# A nanobody against a Pirellulaceae cation transporter

We begin with a nanobody that sits with its CDR3 loop along a strand of its target, while CDR2 reaches toward a neighbouring helix. The target is a Pirellulaceae cation transporter, possibly just one domain of it. Every structure and binding effect you'll meet here is computed, not measured.

The target: MSTIVKRTSYVSISAALLIALLASSQSHAETKSRVTTTITVGEMCGGCVKQIIARFDKVKEVAKIHCDIQTKSVVLYPAKNIRLSPAKLWETMESIGKHPLKLVGPDGTFTSKPKKN

The starting nanobody: QVQLQESGGGLVQAGGSLRLSCAASGGTFNIATMGWFRQAPGKEREFVAASRLYDDSTYYADSVRGRFTISRDNAKNTVYLEMNSLKPEDTAVYYCAASLGVVYSVSRPDAYDFWGQGTQVTVSS

Structure prediction before any mutation:
């Protein structure tokens, strides 16, 4: 009397588990906590934006910049472990002919050129 | 709202090539910086490459310089990563990242506002 050997074939469940592990590594990008400085100017256009971006590329203390034509604003993000100087940022904007109306940052709100000490 | 979708990952033999794509959608007019990061199991996420729209500059981690090329198609709001001469140590989940601002310190993950879900790249020996 012959016995039928039944072989059970399993689809690889390991592949499904590996896909789930990869999906669990997706990050909600960490909400970045940054102490930024915002400068508002009287005029902001495409050419102004290009000048401002190029000038701050030379400022090592600034890690990232975001200009907004609608709000006429420049948001400056500091490099790691750096506190941006209001006076230096104001002077930097003036050096390219962009007169700040307002500067808001961790050292307060300025409506005129901050003083150096 | 910007959404990023990576594609092009997979299994490849050492010495092989892959091309990753990252398509940006939703409010993409002002994306100024796009980059690639990777994370191997048990390791921190590390910088791979970045491209800034402002001056078309490109940046690479030392470990990939000369082997990887970042490029982009602004009309499609898509960035690419061409990976050549792949090594087992390139095995990781690759993430696309984007910022509305111009990032000067491109290697910092905390400078990027939007992230994709990642695509697995596996390089077998």
């Amino acid at each position: 009397m012959s016995t039928i050997v039944k072989r059970t074939s399993y689809v690889s469940i390991s592949a499904a588990l590996l896909i789930a592990l990869l999906a669990s590594s997706q990050s909600h990008a960490e909400t970045k906590s940054r102490v930024t400085t915002t400068i508002t100017v009287g005029e902001m256009c495409g050419g102004c934006v290009k000048q401002i971006i190029a000038r701050f590329d030379k400022v090592k203390e600034v890690a990232k910049i975001h200009c907004d034509i609608q709000t006429k604003s420049v948001v400056l993000y500091p490099a790691k472990n750096i506190r941006l100087s209001p006076a230096k940022l104001w002077e930097t904007m003036e050096s390219i002919g962009k007169h700040p109306l307002k500067l808001v940052g961790p050292d307060g709100t300025f409506t005129s050129k901050p003083k150096k000490n | 709202q910007v959404q990023l979708q990576e594609s092009g990952g997979g299994l490849v033999q050492a010495g092989g090539s892959l091309r990753l794509s990252c398509a940006a959608s939703g409010g993409t007019f002002n994306i100024a910086t796009m980059g690639w990061f990777r994370q191997a199991p048990g390791k921190e996420r590390e910088f791979v490459a970045a491209s800034r729209l402002y001056d078309d500059s490109t940046y690479y981690a030392d470990s990939v310089r000369g082997r990887f090329t970042i490029s982009r198609d602004n009309a499609k709001n898509t960035v690419y990563l061409e990976m050549n001469s792949l090594k087992p140590e390139d095995t990781a989940v690759y993430y696309c990242a984007a910022s509305l601002g111009v990032v000067y310190s491109v290697s910092r993950p905390d400078a990027y506002d939007f992230w994709g879900q990642g695509t697995q790249v596996t390089v077998s020996s």

We number sequentially along each chain, without an antibody numbering scheme. The binder's V102, Y104 and S105 make backbone hydrogen bonds with the target's strand at I65 and A63. Y104 also lies between that strand and the helix bearing I53, F56 and D57. Salt bridges join binder R52 to target D57, and binder D113 to target K64.

Every change is in the binder, and each mutant is made from the running best.

## F114L

F114, in CDR3, has no lasting contact with the target. Carrying F114L, the binder is probably stronger than the starting design, so we keep the change. Leucine makes no lasting contact either, but the pose shifts. The contacts don't explain the gain.

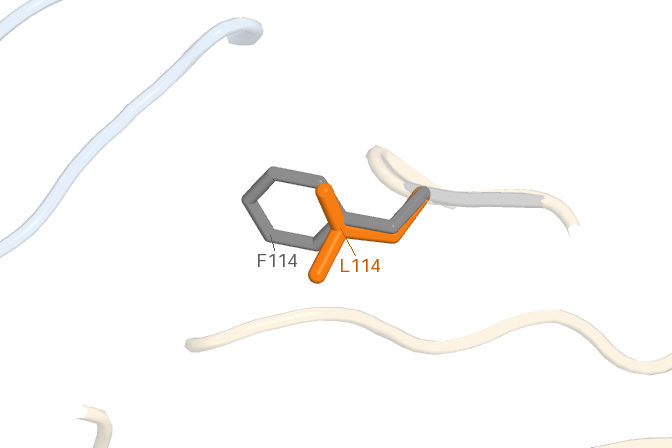
F114L, with the old binder laid onto the new pose, the old side chain gray and the new one orange; target residues, blue in these close-ups, are too distant to be drawn here. The close-ups each come from a single predicted structure, whose polar contacts are dashed; some don't hold up in repeat predictions, and the text doesn't count them.

## L100M/G101Y

In CDR3, L100 grazes the target's H66, and G101 only brushes K64, I65 and H66. Swapping in L100M/G101Y is predicted to strengthen binding, and both changes go forward.

M100 still just grazes H66, but Y101 rests against the target's K64, I65, H66 and V75. The pose shifts, binder V102 settles against target I65, and binder R108 is no longer near the like-charged target R34. The ring plausibly covers strand surface that glycine leaves bare, though this pair can't separate the two changes.

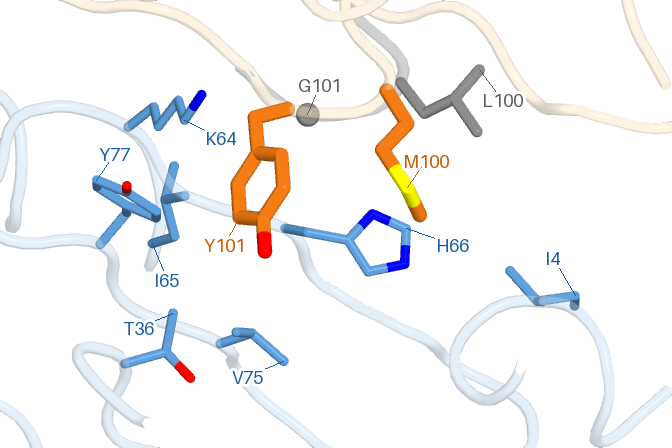
L100M/G101Y, with target residues including K64, I65, H66 and V75.

## Y101F/V102N

Y101 covers that strand surface, while V102 touches the target's I53 and I65 and hydrogen-bonds to the I65 backbone. Against the running best, Y101F/V102N likely loses on binding, by a wide margin. No reliable pose emerges. A polar asparagine may sit badly between two isoleucines, but the missing tyrosine hydroxyl could matter too.

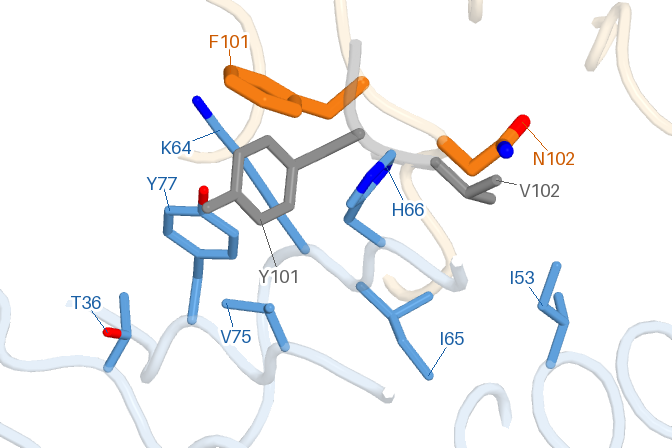
Y101F/V102N, with target residues including I53, I65, H66 and V75.

## V102F/V103K

Again we change V102, now with V103, which leans on the target's K64. Carrying V102F/V103K, the binder is probably far weaker than the running best. Its placement is uncertain, so we can only infer: phenylalanine may crowd the isoleucines, and lysine may repel K64.

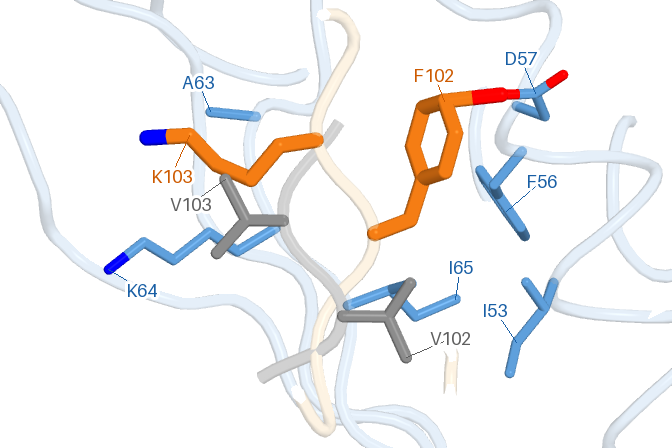
V102F/V103K, with target residues including I53, K64 and I65.

## V102F

Now only V102 changes, beside the target's I53 and I65. Swapping in V102F is expected to leave a much weaker binder, again without a dependable pose. So this change is damaging even without the lysine. Valine is compact and favors an extended backbone, which may be what this site needs.

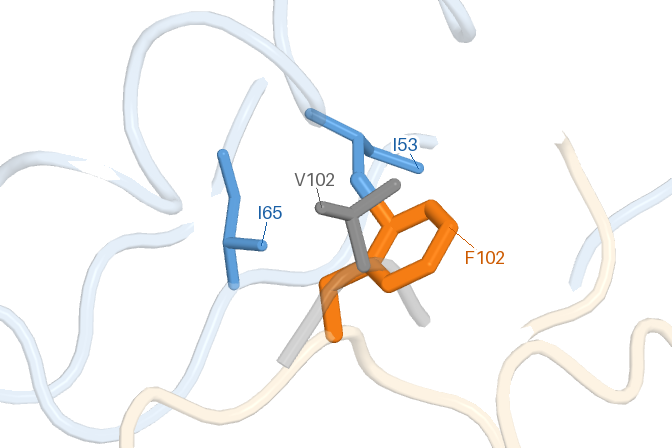
V102F, with target residues I53 and I65.

## M100L/D110G

M100 skims the target's H66, and D110, also in CDR3, has no persistent contact at this stage. Against the running best, M100L/D110G likely loses heavily on binding. The model can't place it with confidence, and the old contacts don't explain why. Glycine might loosen the loop, but neither change is isolated.

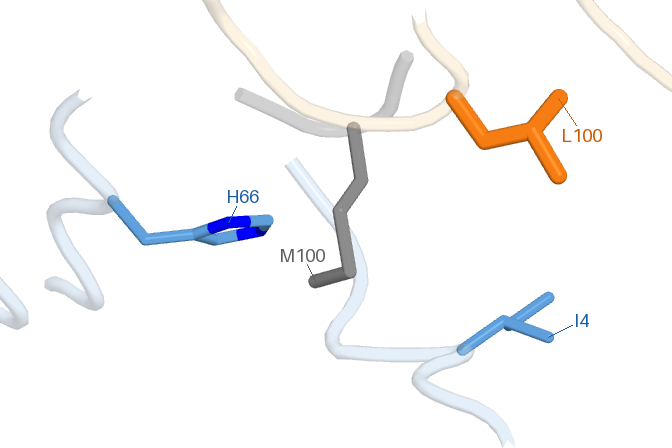
M100L, with target residues I4 and H66.

## Y54R/Y104I

Y54, in CDR2, lies against the target's V49, K50 and I53 and hydrogen-bonds to the K50 backbone. Y104 touches I53, F56, D57 and V62 through I65, with hydrogen bonds to the backbones of I53 and A63. Carrying Y54R/Y104I, the binder is probably much weaker.

R54 merely brushes I53. I104 keeps the backbone bond to A63 but loses I53 and K64. Binder Y101 also lets go of target V75, and binder V103 of target K64. Isoleucine may fill the space less well than a ring, and arginine may be unwelcome near K50.

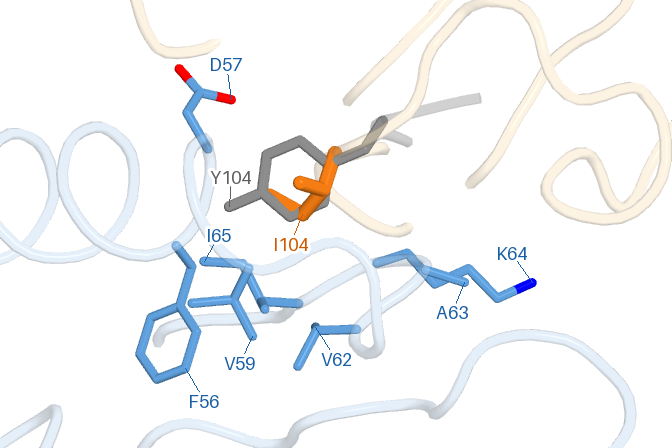
Y104I, with target residues including F56, D57, V62, A63 and I65.

## R52F/Y54L

Both changes are in CDR2, where R52 pairs with the target's D57 and Y54 covers V49, K50 and I53. Swapping in R52F/Y54L is predicted to weaken binding greatly, and no trustworthy pose results. Phenylalanine can't form the salt bridge, a plausible cause, though leucine may contribute.

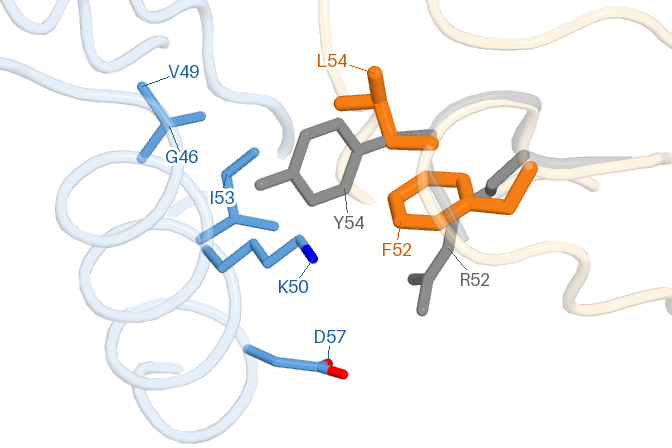
R52F/Y54L laid onto the earlier design's pose, with target residues including K50, I53 and D57.

## V102L/D113Y

V102 sits against the target's I53 and I65, and D113 pairs with its K64. Against the running best, V102L/D113Y likely loses badly on binding. The pose is unresolved. Leucine's different branching may fit poorly, and tyrosine lacks the charge for a salt bridge; either could be responsible.

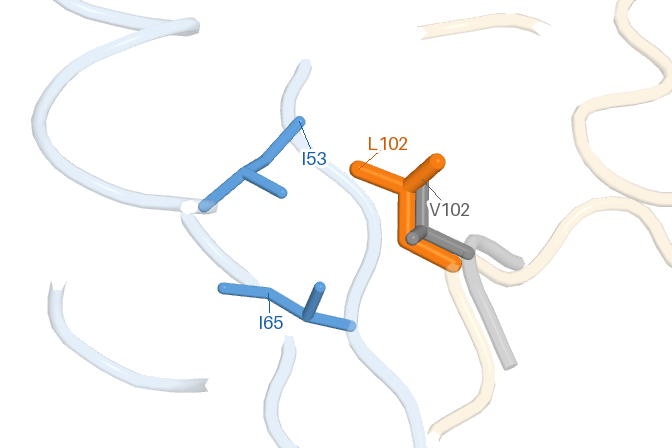
V102L laid onto the earlier design's pose, with target residues I53 and I65.

## Y54D/Y101M

Here we replace two tyrosines: Y54, by the target's V49, K50 and I53, and Y101, on its strand surface. Carrying Y54D/Y101M, the binder is probably far weaker, and its position can't be pinned down. Flexible methionine may be a poor substitute for a flat ring, but this mutant alone can't assign the loss.

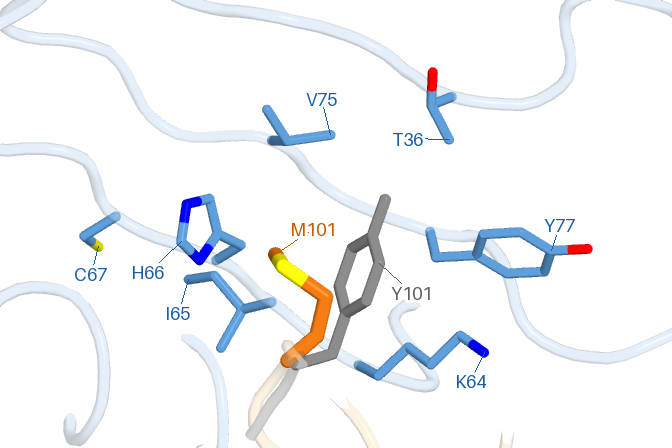
Y101M laid onto the earlier design's pose, with target residues including K64, I65, H66 and V75.

## Y101S

This time Y101 changes alone, where it touches the target's K64, I65, H66 and V75. Swapping in Y101S is expected to leave a weaker binder. Serine keeps only K64, and binder Y54 no longer rests on target K50. Serine also has a hydroxyl, so the tyrosine's large ring probably matters.

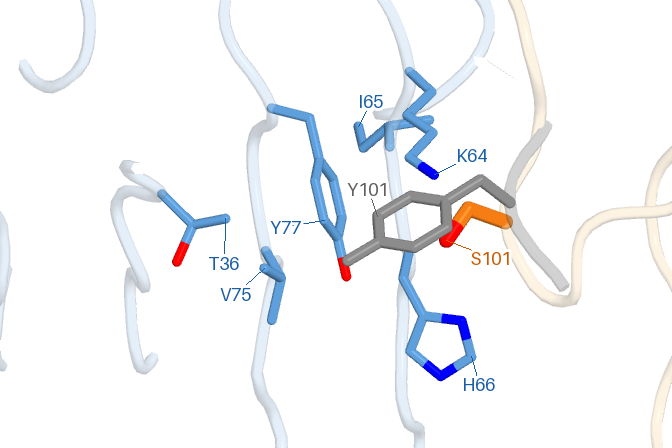
Y101S, with target residues including K64, I65, H66 and V75.

## Y54D/Y104F

We return to Y54, beside the target's V49, K50 and I53, and Y104, between its helix and strand. Against the running best, Y54D/Y104F likely wins on binding, by a wide margin. We carry both forward.

D54 only grazes I53. F104 gives up the hydrogen bond to the I53 backbone but keeps the ring's other contacts and the backbone bond to A63. This largely nonpolar site may prefer a ring with no hydroxyl to bury, although the contacts don't explain the gain and neither change is isolated. Notice that Y54D is also in the much weaker Y54D/Y101M mutant, so its partner matters.

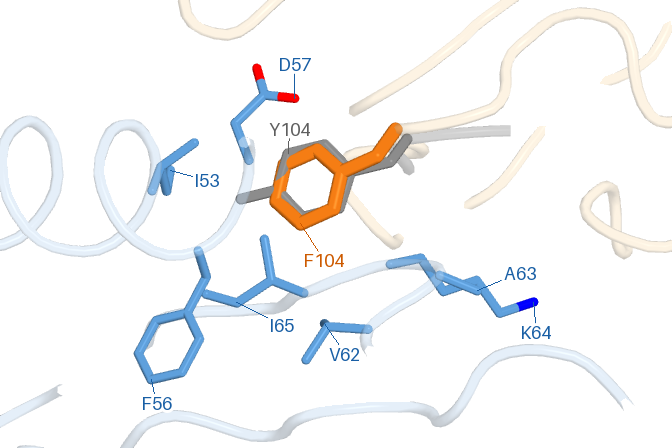
Y104F, with target residues including I53, F56, V62, A63 and I65.

## D113Y

In our new running best, D113 still forms its salt bridge with the target's K64. Carrying D113Y, the binder is probably much weaker. The tyrosine finds no lasting contact, and the pose shifts. The charge pair apparently helps hold CDR3 in place.

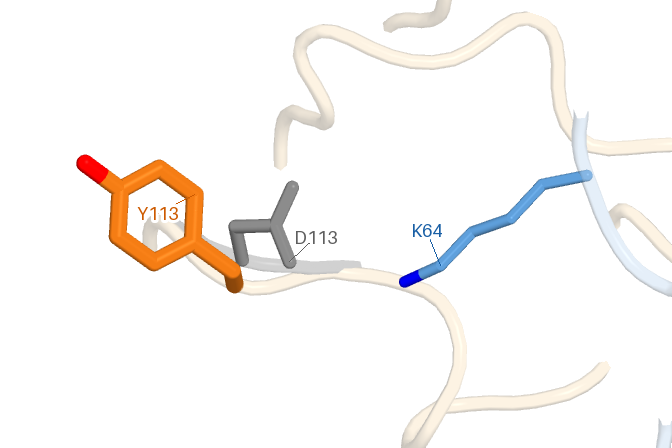
D113Y, with target residue K64.

## A111G/D113Y

Both residues engage the target's K64, A111 through its backbone and D113 through its charge. Swapping in A111G/D113Y is predicted to weaken binding sharply. G111 keeps the backbone hydrogen bond, while Y113 holds nothing steadily. Binder R108 is no longer near the like-charged target K80, but that evidently doesn't offset the lost salt bridge.

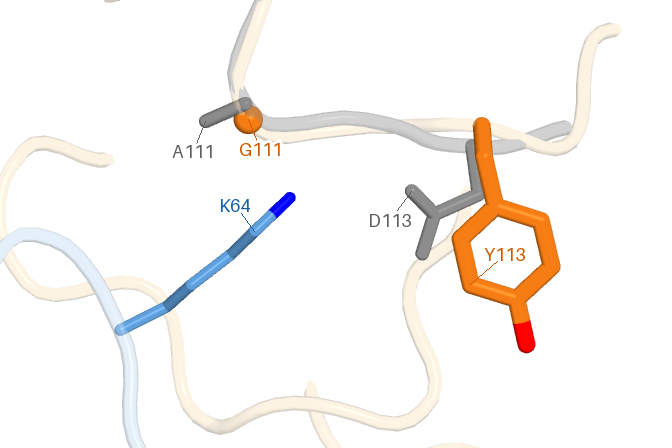
A111G/D113Y, with target residue K64.

## D110E/D113Y

D110 now brushes the target's K80, and D113 pairs with K64. Against the running best, D110E/D113Y likely loses on binding, and by a lot. Neither new residue keeps a contact. A longer acid at 110 doesn't seem to replace the one removed from 113.

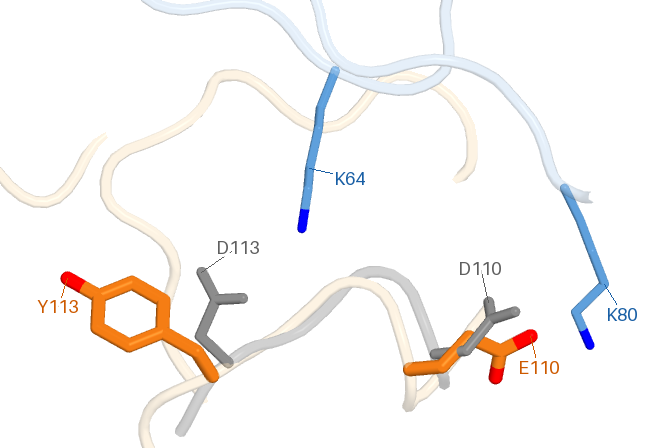
D110E/D113Y, with target residues K64 and K80.

## The design and its target

Our best design carries Y54D/L100M/G101Y/Y104F/F114L. It is predicted to bind far better than the start, with a confidently modelled interface.

Its sequence: QVQLQESGGGLVQAGGSLRLSCAASGGTFNIATMGWFRQAPGKEREFVAASRLDDDSTYYADSVRGRFTISRDNAKNTVYLEMNSLKPEDTAVYYCAASMYVVFSVSRPDAYDLWGQGTQVTVSS

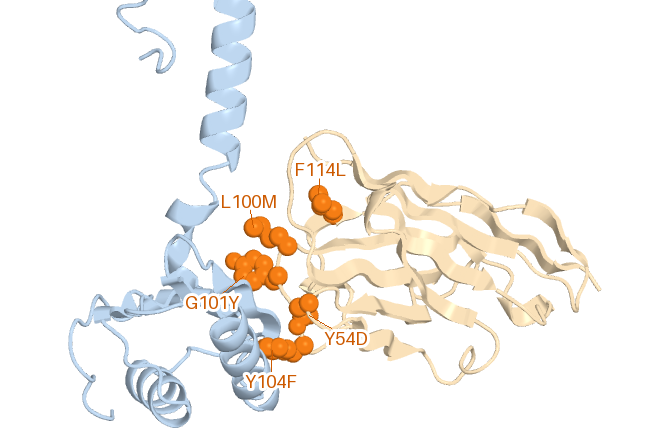
The final complex, with the target pale blue, the binder pale orange and the side chains that differ from the start as orange spheres.

So what does this target want? The predictions favor a CDR3 that hydrogen-bonds along the target's strand at A63 and I65. They favor tyrosine at binder position 101, over H66 and V75, and compact valine at 102, against I53 and I65, with valine retained at 103. At 104 they favor an aromatic ring between helix and strand, best as phenylalanine alongside aspartate at 54.

They also favor keeping both salt bridges, binder D113 to target K64 and, on less direct evidence, binder R52 to target D57. The clearest things to avoid, by these predictions, are shrinking 101 to serine, putting a bulky ring at 102, and trading the acid at 113 for tyrosine.